Nanobody design against a Spirochaetota aromatic ring hydroxylase

The target is an aromatic ring hydroxylase from Spirochaetota, possibly a single domain of it. Its site spans a strand, the neighbouring loops and helical segments rich in acidic residues. All structures and binding outcomes here are computed, and none comes from an experiment.

Target sequence: MAMASDQDIEDALYDVIDPELNMNIVDLGLVYRTHVAEGNIAEVDFTLTYPGCPLGDSIAADIVAQIKKQTDVTEVRANIVWHPPWSHEMMSENARLLMGYPI

Starting nanobody (VHH): EVQLVESGGGLVQPGGSLRLSCAASGRTDTIRTMAWFRQAPGQEREFVAGILWRNGGTLYADSVRGRFTNSRDNSKNTLYLQMNSLRAEDTAVYYCAAATRLILGENASWEDFAYWGQGTLVTVSS

Predicted complex (target, then binder):
Amino acid sequence: MAMASDQDIEDALYDVIDPELNMNIVDLGLVYRTHVAEGNIAEVDFTLTYPGCPLGDSIAADIVAQIKKQTDVTEVRANIVWHPPWSHEMMSENARLLMGYPI
Amino acid sequence: EVQLVESGGGLVQPGGSLRLSCAASGRTDTIRTMAWFRQAPGQEREFVAGILWRNGGTLYADSVRGRFTNSRDNSKNTLYLQMNSLRAEDTAVYYCAAATRLILGENASWEDFAYWGQGTLVTVSS
């Protein structure tokens, strides 16, 4: 039974959009870790731009939906994590340019 | 099938600077994350800095923020670490590491990285 590739997981995450910033969570630097575990289980650790952000559950649900839609994983575990605190340096170079941060 | 080779270590006085290089070869198209770790005698290997290879998102350990700068040269598949304002506690063997998946976190375990260089020694001493 073939396991989903790491690239398949990353590709799915590019379709998960932060609705406040209207940008995918990979370019925003919100994805801290991906892993395809034994049993073809996708694990994703992600964060938010600040600790009081109300979007955690909706982004987690979208992570699960997109990975399940685009891959044959048996389960998706989307975990919100807070360390290290997010900073704009974690954004891609393109995202920093679009939002007016130093490159 | 990814090979990593570090260079640039040496002996330097406190307050000095060194630039480390990590040249990647082999299946470099599979690299998604690169990082620097260091290990002092009698201590565990600790994260120093990481970079998402394709898009440039970066993270520094608090102990080096403001003094060390991570950068990459895509044309040479090379990761650099510019180390300024060096202190005695920076003395360690510095390792380059690579992973084929996204890992950008200060708490990322060294066990998450599949490929490692041989290490380069940095000694900061008067």
């Amino acid at each position: 039974m073939a396991m989903a590739s790491d690239q398949d997981i990353e590709d799915a995450l590019y379709d998960v959009i932060d609705p406040e910033l209207n940008m995918n969570i990979v370019d925003l630097g919100l994805v801290y870790r991906t892993h395809v575990a034994e049993g073809n289980i996708a694990e994703v650790d992600f964060t938010l731009t600040y600790p009081g952000c109300p979007l955690g559950d909706s982004i987690a649900a979208d992570i699960v939906a997109q990975i399940k839609k685009q891959t044959d994983v048996t389960e998706v575990r989307a975990n919100i994590v807070w360390h290290p605190p997010w900073s704009h340096e974690m954004m891609s170079e393109n995202a920093r340019l679009l939002m007016g941060y130093p490159i | 099938e990814v090979q990593l080779v570090e260079s640039g270590g040496g002996l330097v006085q406190p307050g000095g600077s060194l630039r480390l290089s990590c040249a990647a070869s082999g299946r470099t198209d599979t690299i998604r994350t690169m990082a620097w770790f260091r290990q002092a005698p009698g201590q565990e290997r600790e994260f120093v800095a990481g970079i998402l290879w394709r898009n440039g998102g970066t993270l520094y350990a608090d102990s080096v923020r403001g003094r060390f700068t991570n950068s990459r040269d895509n044309s040479k598949n090379t990761l650099y670490l510019q180390m300024n304002s060096l202190r005695a506690e920076d003395t360690a063997v510095y390792y380059c590491a690579a992973a084929t998946r996204l890992i950008l976190g200060e708490n990322a375990s060294w066990e998450d990285f599949a490929y490692w260089g041989q290490g380069t020694l940095v000694t900061v001493s008067s």

Numbering is sequential along each chain, with no antibody scheme. Target residues are labelled as such, and all others are the binder's.

At the start, CDR3 pairs its backbone with the strand running from target Y32 to T34, and CDR2 lies along target E89 to E93. R32 in CDR1 forms a salt bridge with target E10, as framework R65 and R72 do with target E89 and E93. Each step mutates the current lead, initially this starting design, and is compared with it.

Step 1. If L104→I/G105→L is made in CDR3, the binder is predicted to bind far worse. Originally L104 pairs its backbone with target Y32 and rests against target M90, while G105 grazes target Y32 and P84. The variant cannot be placed reliably, so its contacts are unknown. Branching or bulk may disturb the loop, but the mutations cannot be judged separately.

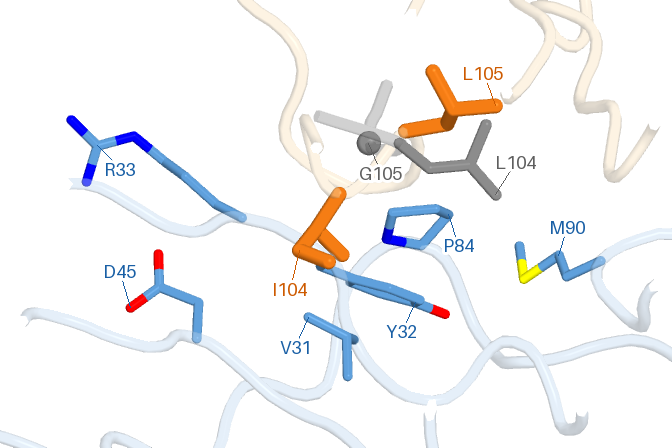
L104→I/G105→L laid onto the earlier design's pose near target Y32, P84 and M90, with old side chains gray, new ones orange and target residues blue. The close-ups each come from a single predicted structure, whose polar contacts are dashed; the discussion ignores those that don't recur across predictions.

Step 2. The R101→S/I103→L substitution in CDR3 is roughly neutral for predicted affinity. R101 touches target D6 and H35 and hydrogen-bonds to the target T34 backbone, but lies near the like-charged target R33. Serine keeps only the target D6 contact. L103 settles against target R33, N107 gains a hydrogen bond to the target H83 backbone, and D112 loses its salt bridge to target R33. Gains and losses may cancel.

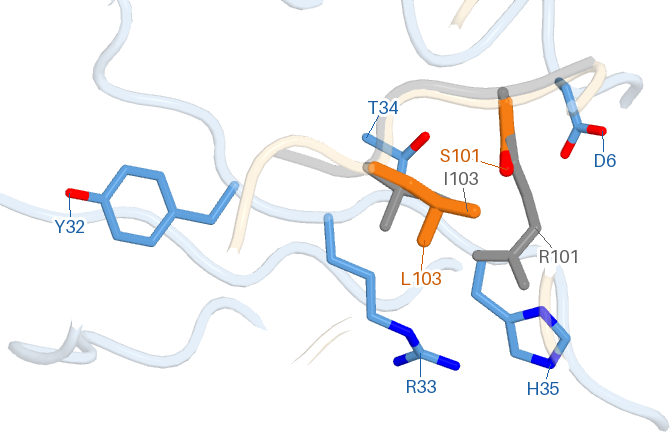
R101→S/I103→L beside target D6, R33, T34 and H35.

Step 3. The computed binding call for L102→F/G105→F in CDR3 is a loss. F102 keeps leucine's contacts with target E10, V31 and T34 and adds target V26 and R33. F105 leans on target Y32 and R33. However, L104 leaves target M90 and the D112 salt bridge breaks, suggesting that the rings displace other parts of the loop.

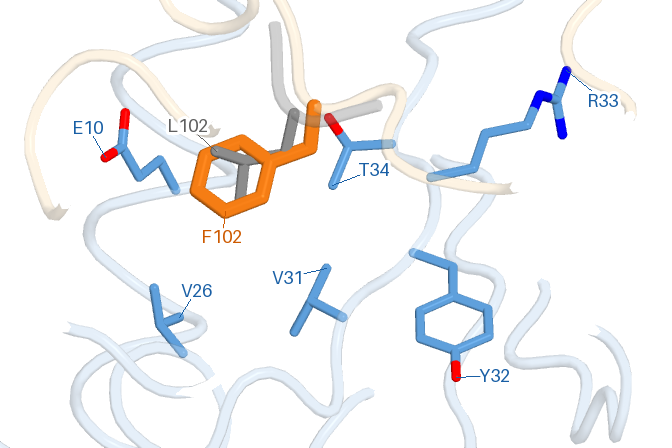
L102→F among target E10, V26, V31, R33 and T34.

Step 4. After D112→E in CDR3, the binder is expected to hold the target more tightly than the current lead does. Glutamate keeps the salt bridge to target R33 and also lies against that side chain, probably thanks to its extra methylene. This variant becomes the current lead.

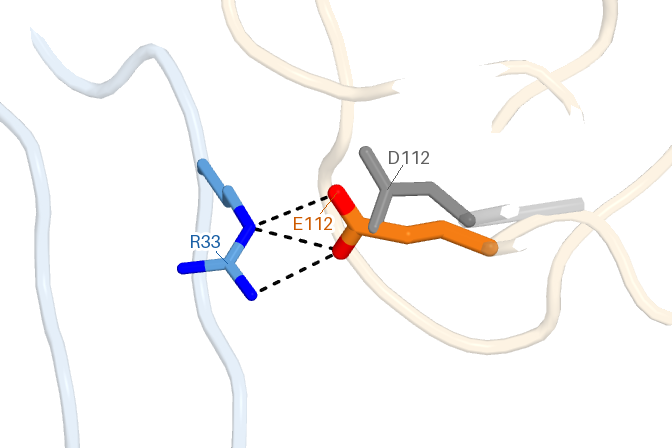
D112→E beside target R33.

Step 5. L59→W/G105→T leaves predicted affinity about unchanged. In CDR2, L59 touches target P84 and M90, whereas tryptophan touches only target M90, and T58 loses its packing against target E89. Like glycine, T105 only brushes the target. Glycine is apparently not essential here, but the lead stays as it is.

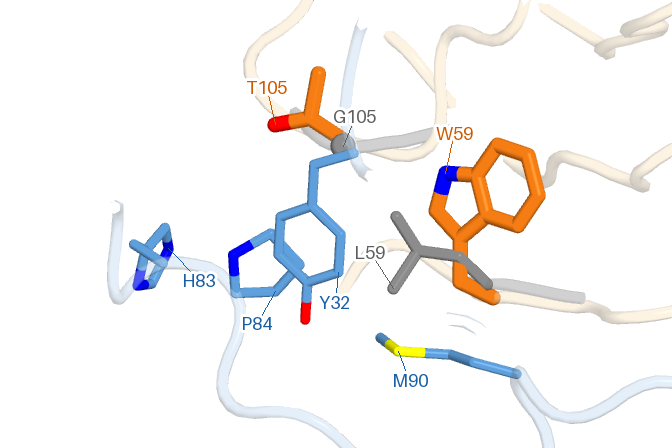
L59→W/G105→T near target Y32, H83, P84 and M90.

Step 6. The R101→K/L104→S change badly hurts predicted binding. Lysine stays against target D6 and near the positive target R33, trading the hydrogen bond to target T34 for one to target H35. S104 keeps the backbone pairing with target Y32. Losing leucine's hydrophobic bulk may be costly, though lysine could share the blame.

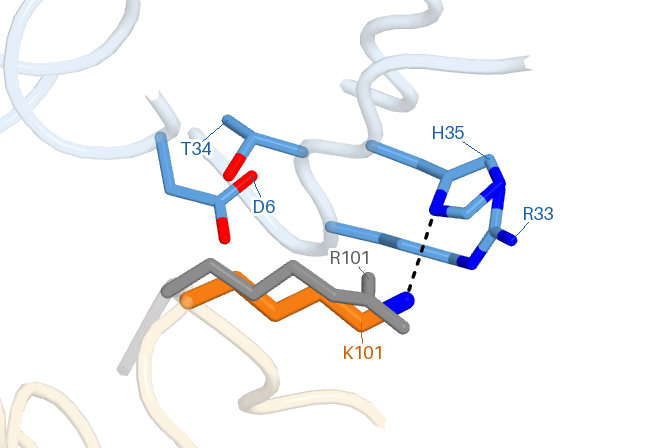
R101→K beside target D6, R33, T34 and H35.

Step 7. With R54→K/T100→F, the binder is predicted to bind worse. R54 in CDR2 only skims target Q7, and lysine makes no lasting contact. In CDR3, both T100 and F100 just graze target D6. Such faint contacts do not explain the loss.

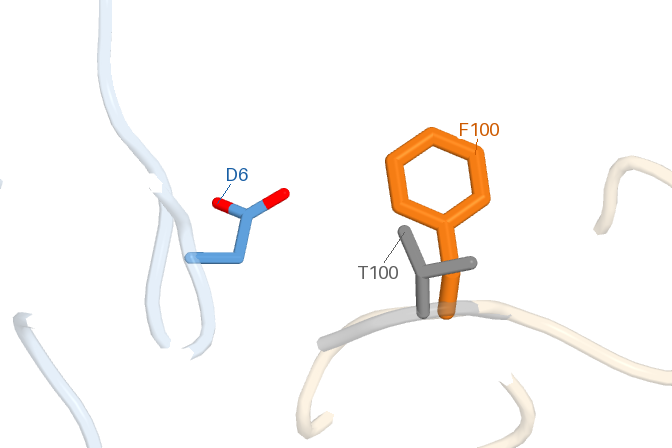
T100→F near target D6.

Step 8. The R32→H substitution in CDR1 reduces predicted affinity. Arginine hydrogen-bonds to target Q7 and forms a salt bridge with target E10. Histidine hydrogen-bonds to both, and R54 gains a bond to target Q7, but the salt bridge is gone. A mostly neutral ring seems a poor replacement for a positive charge facing this acidic helix.

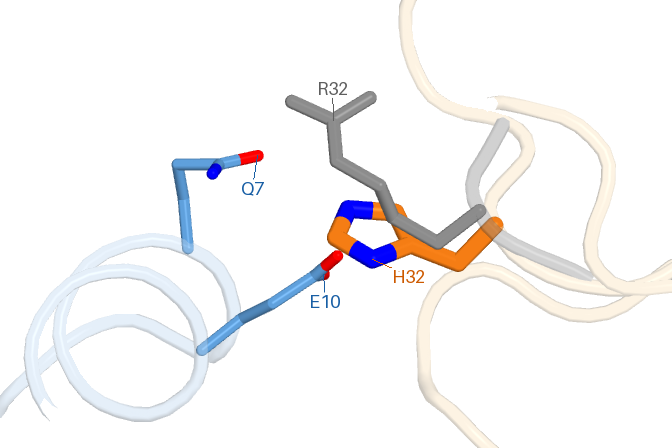
R32→H facing target Q7 and E10.

Step 9. For R101→Y, the computed call is a loss. Tyrosine touches target D6 and T34 and removes the like-charge pairing with target R33, but gives up the target H35 contact and the hydrogen bond to target T34. E106 also leaves target P84, and E112 packs less against target R33. A rigid ring may fit this spot poorly.

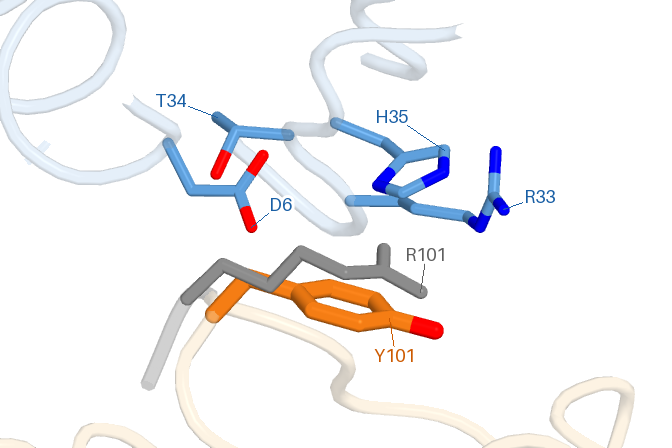
R101→Y beside target D6, R33, T34 and H35.

Step 10. After L102→Q, the modelled hold on the target is far looser than the current lead's. Glutamine keeps the backbone pairing with target T34 and the contact with target E10, and hydrogen-bonds to the target V31 backbone. It loses leucine's packing against target V31 and T34, which suggests that this recess needs a nonpolar side chain.

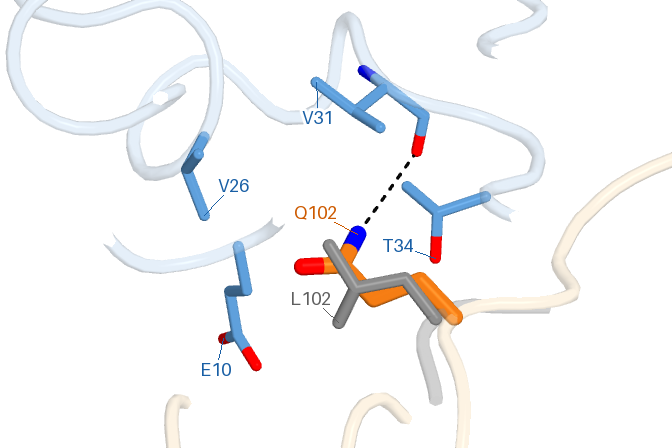
L102→Q among target E10, V26, V31 and T34.

Step 11. G56→R/R101→F sharply lowers predicted affinity. In CDR2, arginine replaces a lightly touching glycine and forms a salt bridge with target E93. F101 contacts target D6 and T34, as tyrosine does. R54 gains a salt bridge to target D11, but T58 and L59 lose packing against target E89 and M90. Either an unsuitable ring or a disturbed CDR2 could outweigh the new charge pairs.

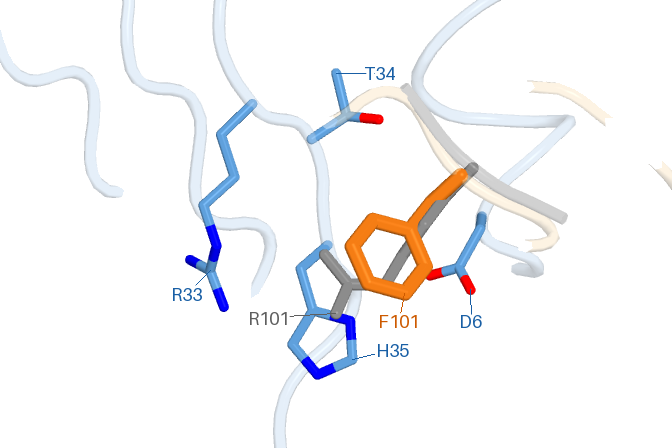
R101→F beside target D6, R33, T34 and H35.

Step 12. The R54→Y/N107→W change greatly hurts predicted binding. Y54 reaches target E10 and V26. In CDR3, N107 brushes target V81 and H83, and tryptophan merely brushes target P84. R72 loses its salt bridge to target E93, while T58 and E106 lose packing, so the added bulk may unseat the binder elsewhere.

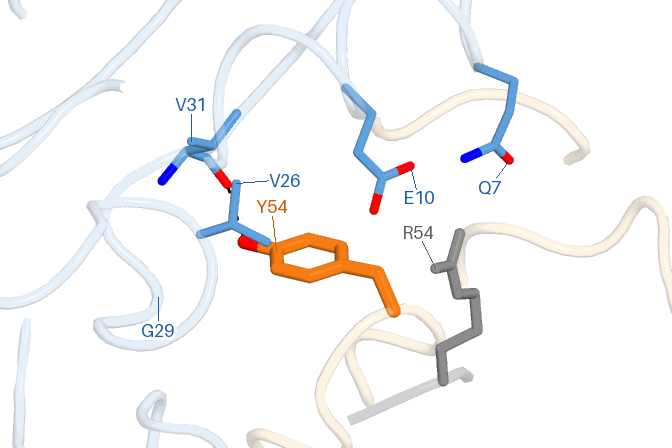
R54→Y near target Q7, E10 and V26.

Step 13. If R101→E is made, the binder is expected to bind far worse. Glutamate still touches target D6 and H35 and hydrogen-bonds to the latter, but the bond to target T34 goes and E112 packs less against target R33. Placing an acid against target D6 is a likely cost, which a new salt bridge from R54 to target D11 does not offset.

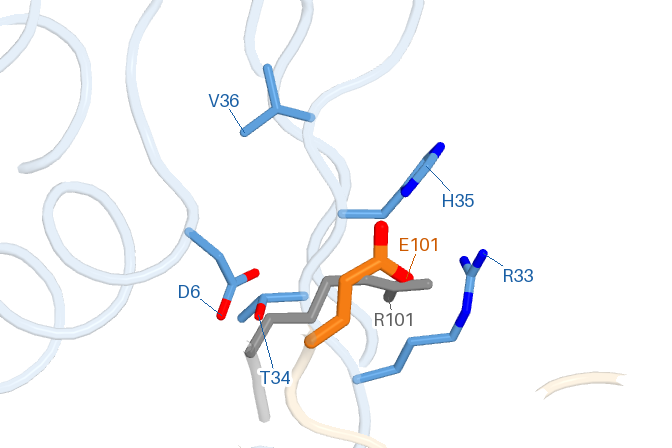
R101→E beside target D6, R33, T34 and H35.

Step 14. The T100→N substitution is about neutral for predicted affinity. Both small polar residues make only marginal contact with target D6, so little changes at the interface. The lead keeps threonine.

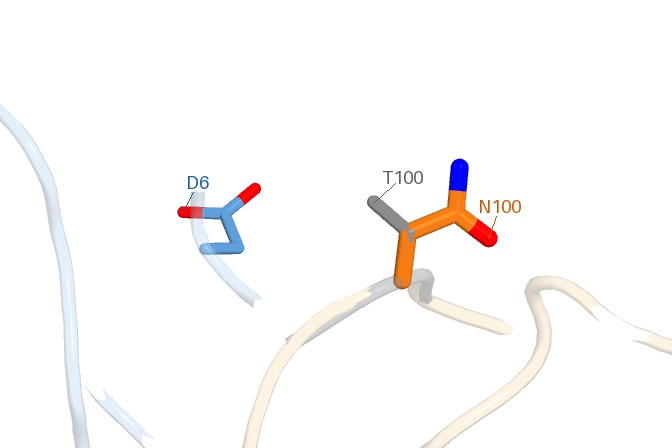
T100→N near target D6.

Step 15. The computed call for T30→I/R101→Q is a gain. In CDR1, T30 has no stable contact, whereas the I30 backbone hydrogen-bonds to target Q7. Q101 touches target D6 and T34 with neither a charge nor a ring, which may suit a spot between target D6 and R33. R32 trades its hydrogen bond to target Q7 for packing against target Q7 and E10, and R54 forms a salt bridge with target D11. Neither mutation can be credited alone, and both enter the current lead.

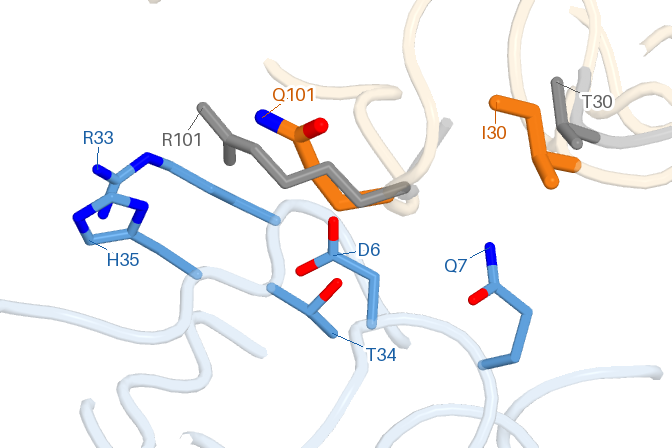
T30→I/R101→Q near target D6, Q7, R33 and T34.

Step 16. After T58→R/A108→I, the binder is predicted to hold on more tightly than the current lead does. In CDR2, R58 keeps threonine's backbone pairing with target E89 but sits near the like-charged target R96. In CDR3, A108 makes no lasting contact and I108 only grazes target R33. The benefit may be indirect, since L104 now touches target G29 and the G105 and E106 backbones hydrogen-bond to target R33. Both mutations are carried forward.

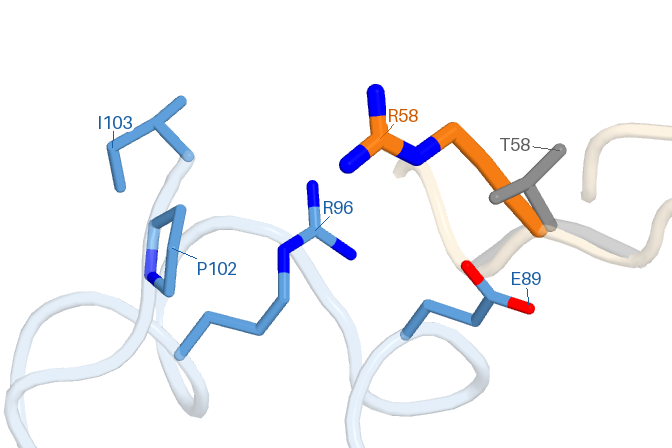
T58→R near target E89 and R96.

Step 17. R54→K lowers predicted affinity. In this lead, R54 forms salt bridges with target E10 and D11, while lysine finds no steady partner. Hydrogen bonds from I30 and T100 to target Q7, and from N55 to target Y14, also disappear. Arginine's reach and broad guanidinium group appear to matter beyond its charge.

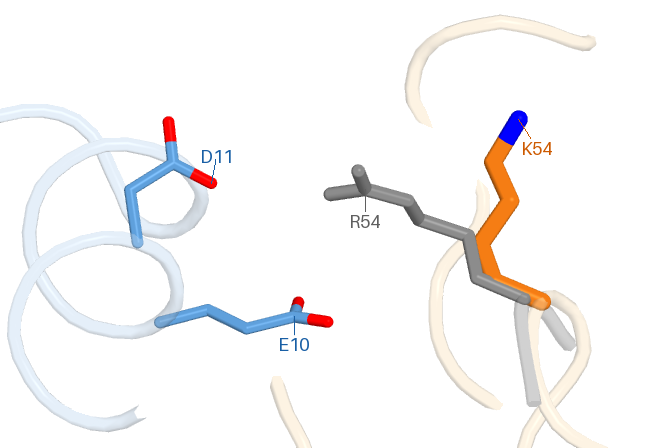
R54→K facing target E10 and D11.

Step 18. The L59→V/L102→F change hurts predicted binding. Valine touches target M90 instead of target P84. F102 again adds target V26 and R33, while I30, R32 and N55 lose contacts with target Q7, E10 and Y14. As in step 3, the ring may be too large, though it is never tested alone.

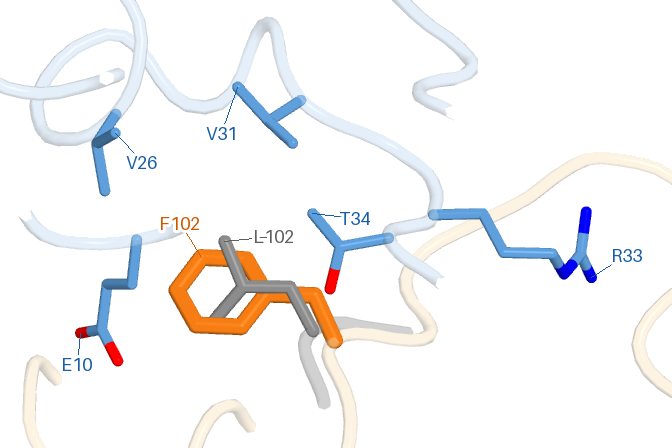
L102→F among target E10, V26, V31, R33 and T34.

The best design is the lead from step 16, carrying T30→I/T58→R/R101→Q/A108→I/D112→E. It is predicted to bind far better than the start, with a confidently modelled interface.

Final sequence: EVQLVESGGGLVQPGGSLRLSCAASGRTDIIRTMAWFRQAPGQEREFVAGILWRNGGRLYADSVRGRFTNSRDNSKNTLYLQMNSLRAEDTAVYYCAAATQLILGENISWEEFAYWGQGTLVTVSS

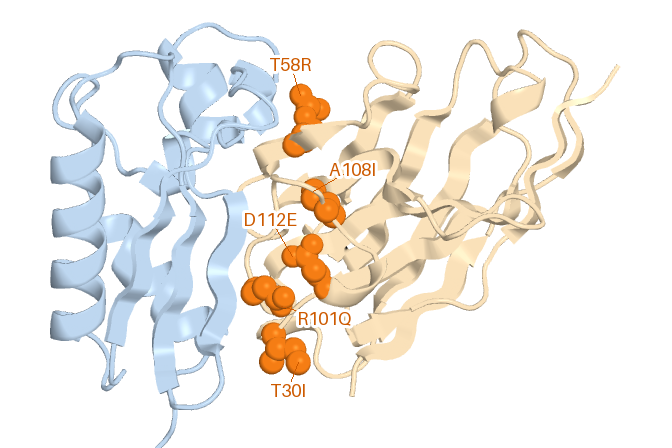
The final complex, with the target pale blue, the binder pale orange and side chains that differ from the start as orange spheres.

Against this target, the predictions favor a CDR3 that pairs its backbone with target Y32 and T34. They favor leucine at binder position 102, against target V31 and T34, and at 104, against target G29, Y32 and M90. Glutamate at 112 suits target R33 better than aspartate does. Glutamine at 101 is favored together with I30, and R58 together with I108.

The acidic surface favors arginines. R32 and R54 engage target E10, R54 also reaches target D11, and framework R65 and R72 meet target E89 and E93 throughout the start and the final design, though neither is mutated.

The predictions argue against a polar side chain at 102, an acid or aromatic ring at 101, histidine at 32 and lysine at 54. Replacing L104, or adding large side chains at 102 or 105, also looks unfavorable, although that evidence comes from paired mutations. Extra contacts at one position can accompany weaker predicted binding when others are lost elsewhere.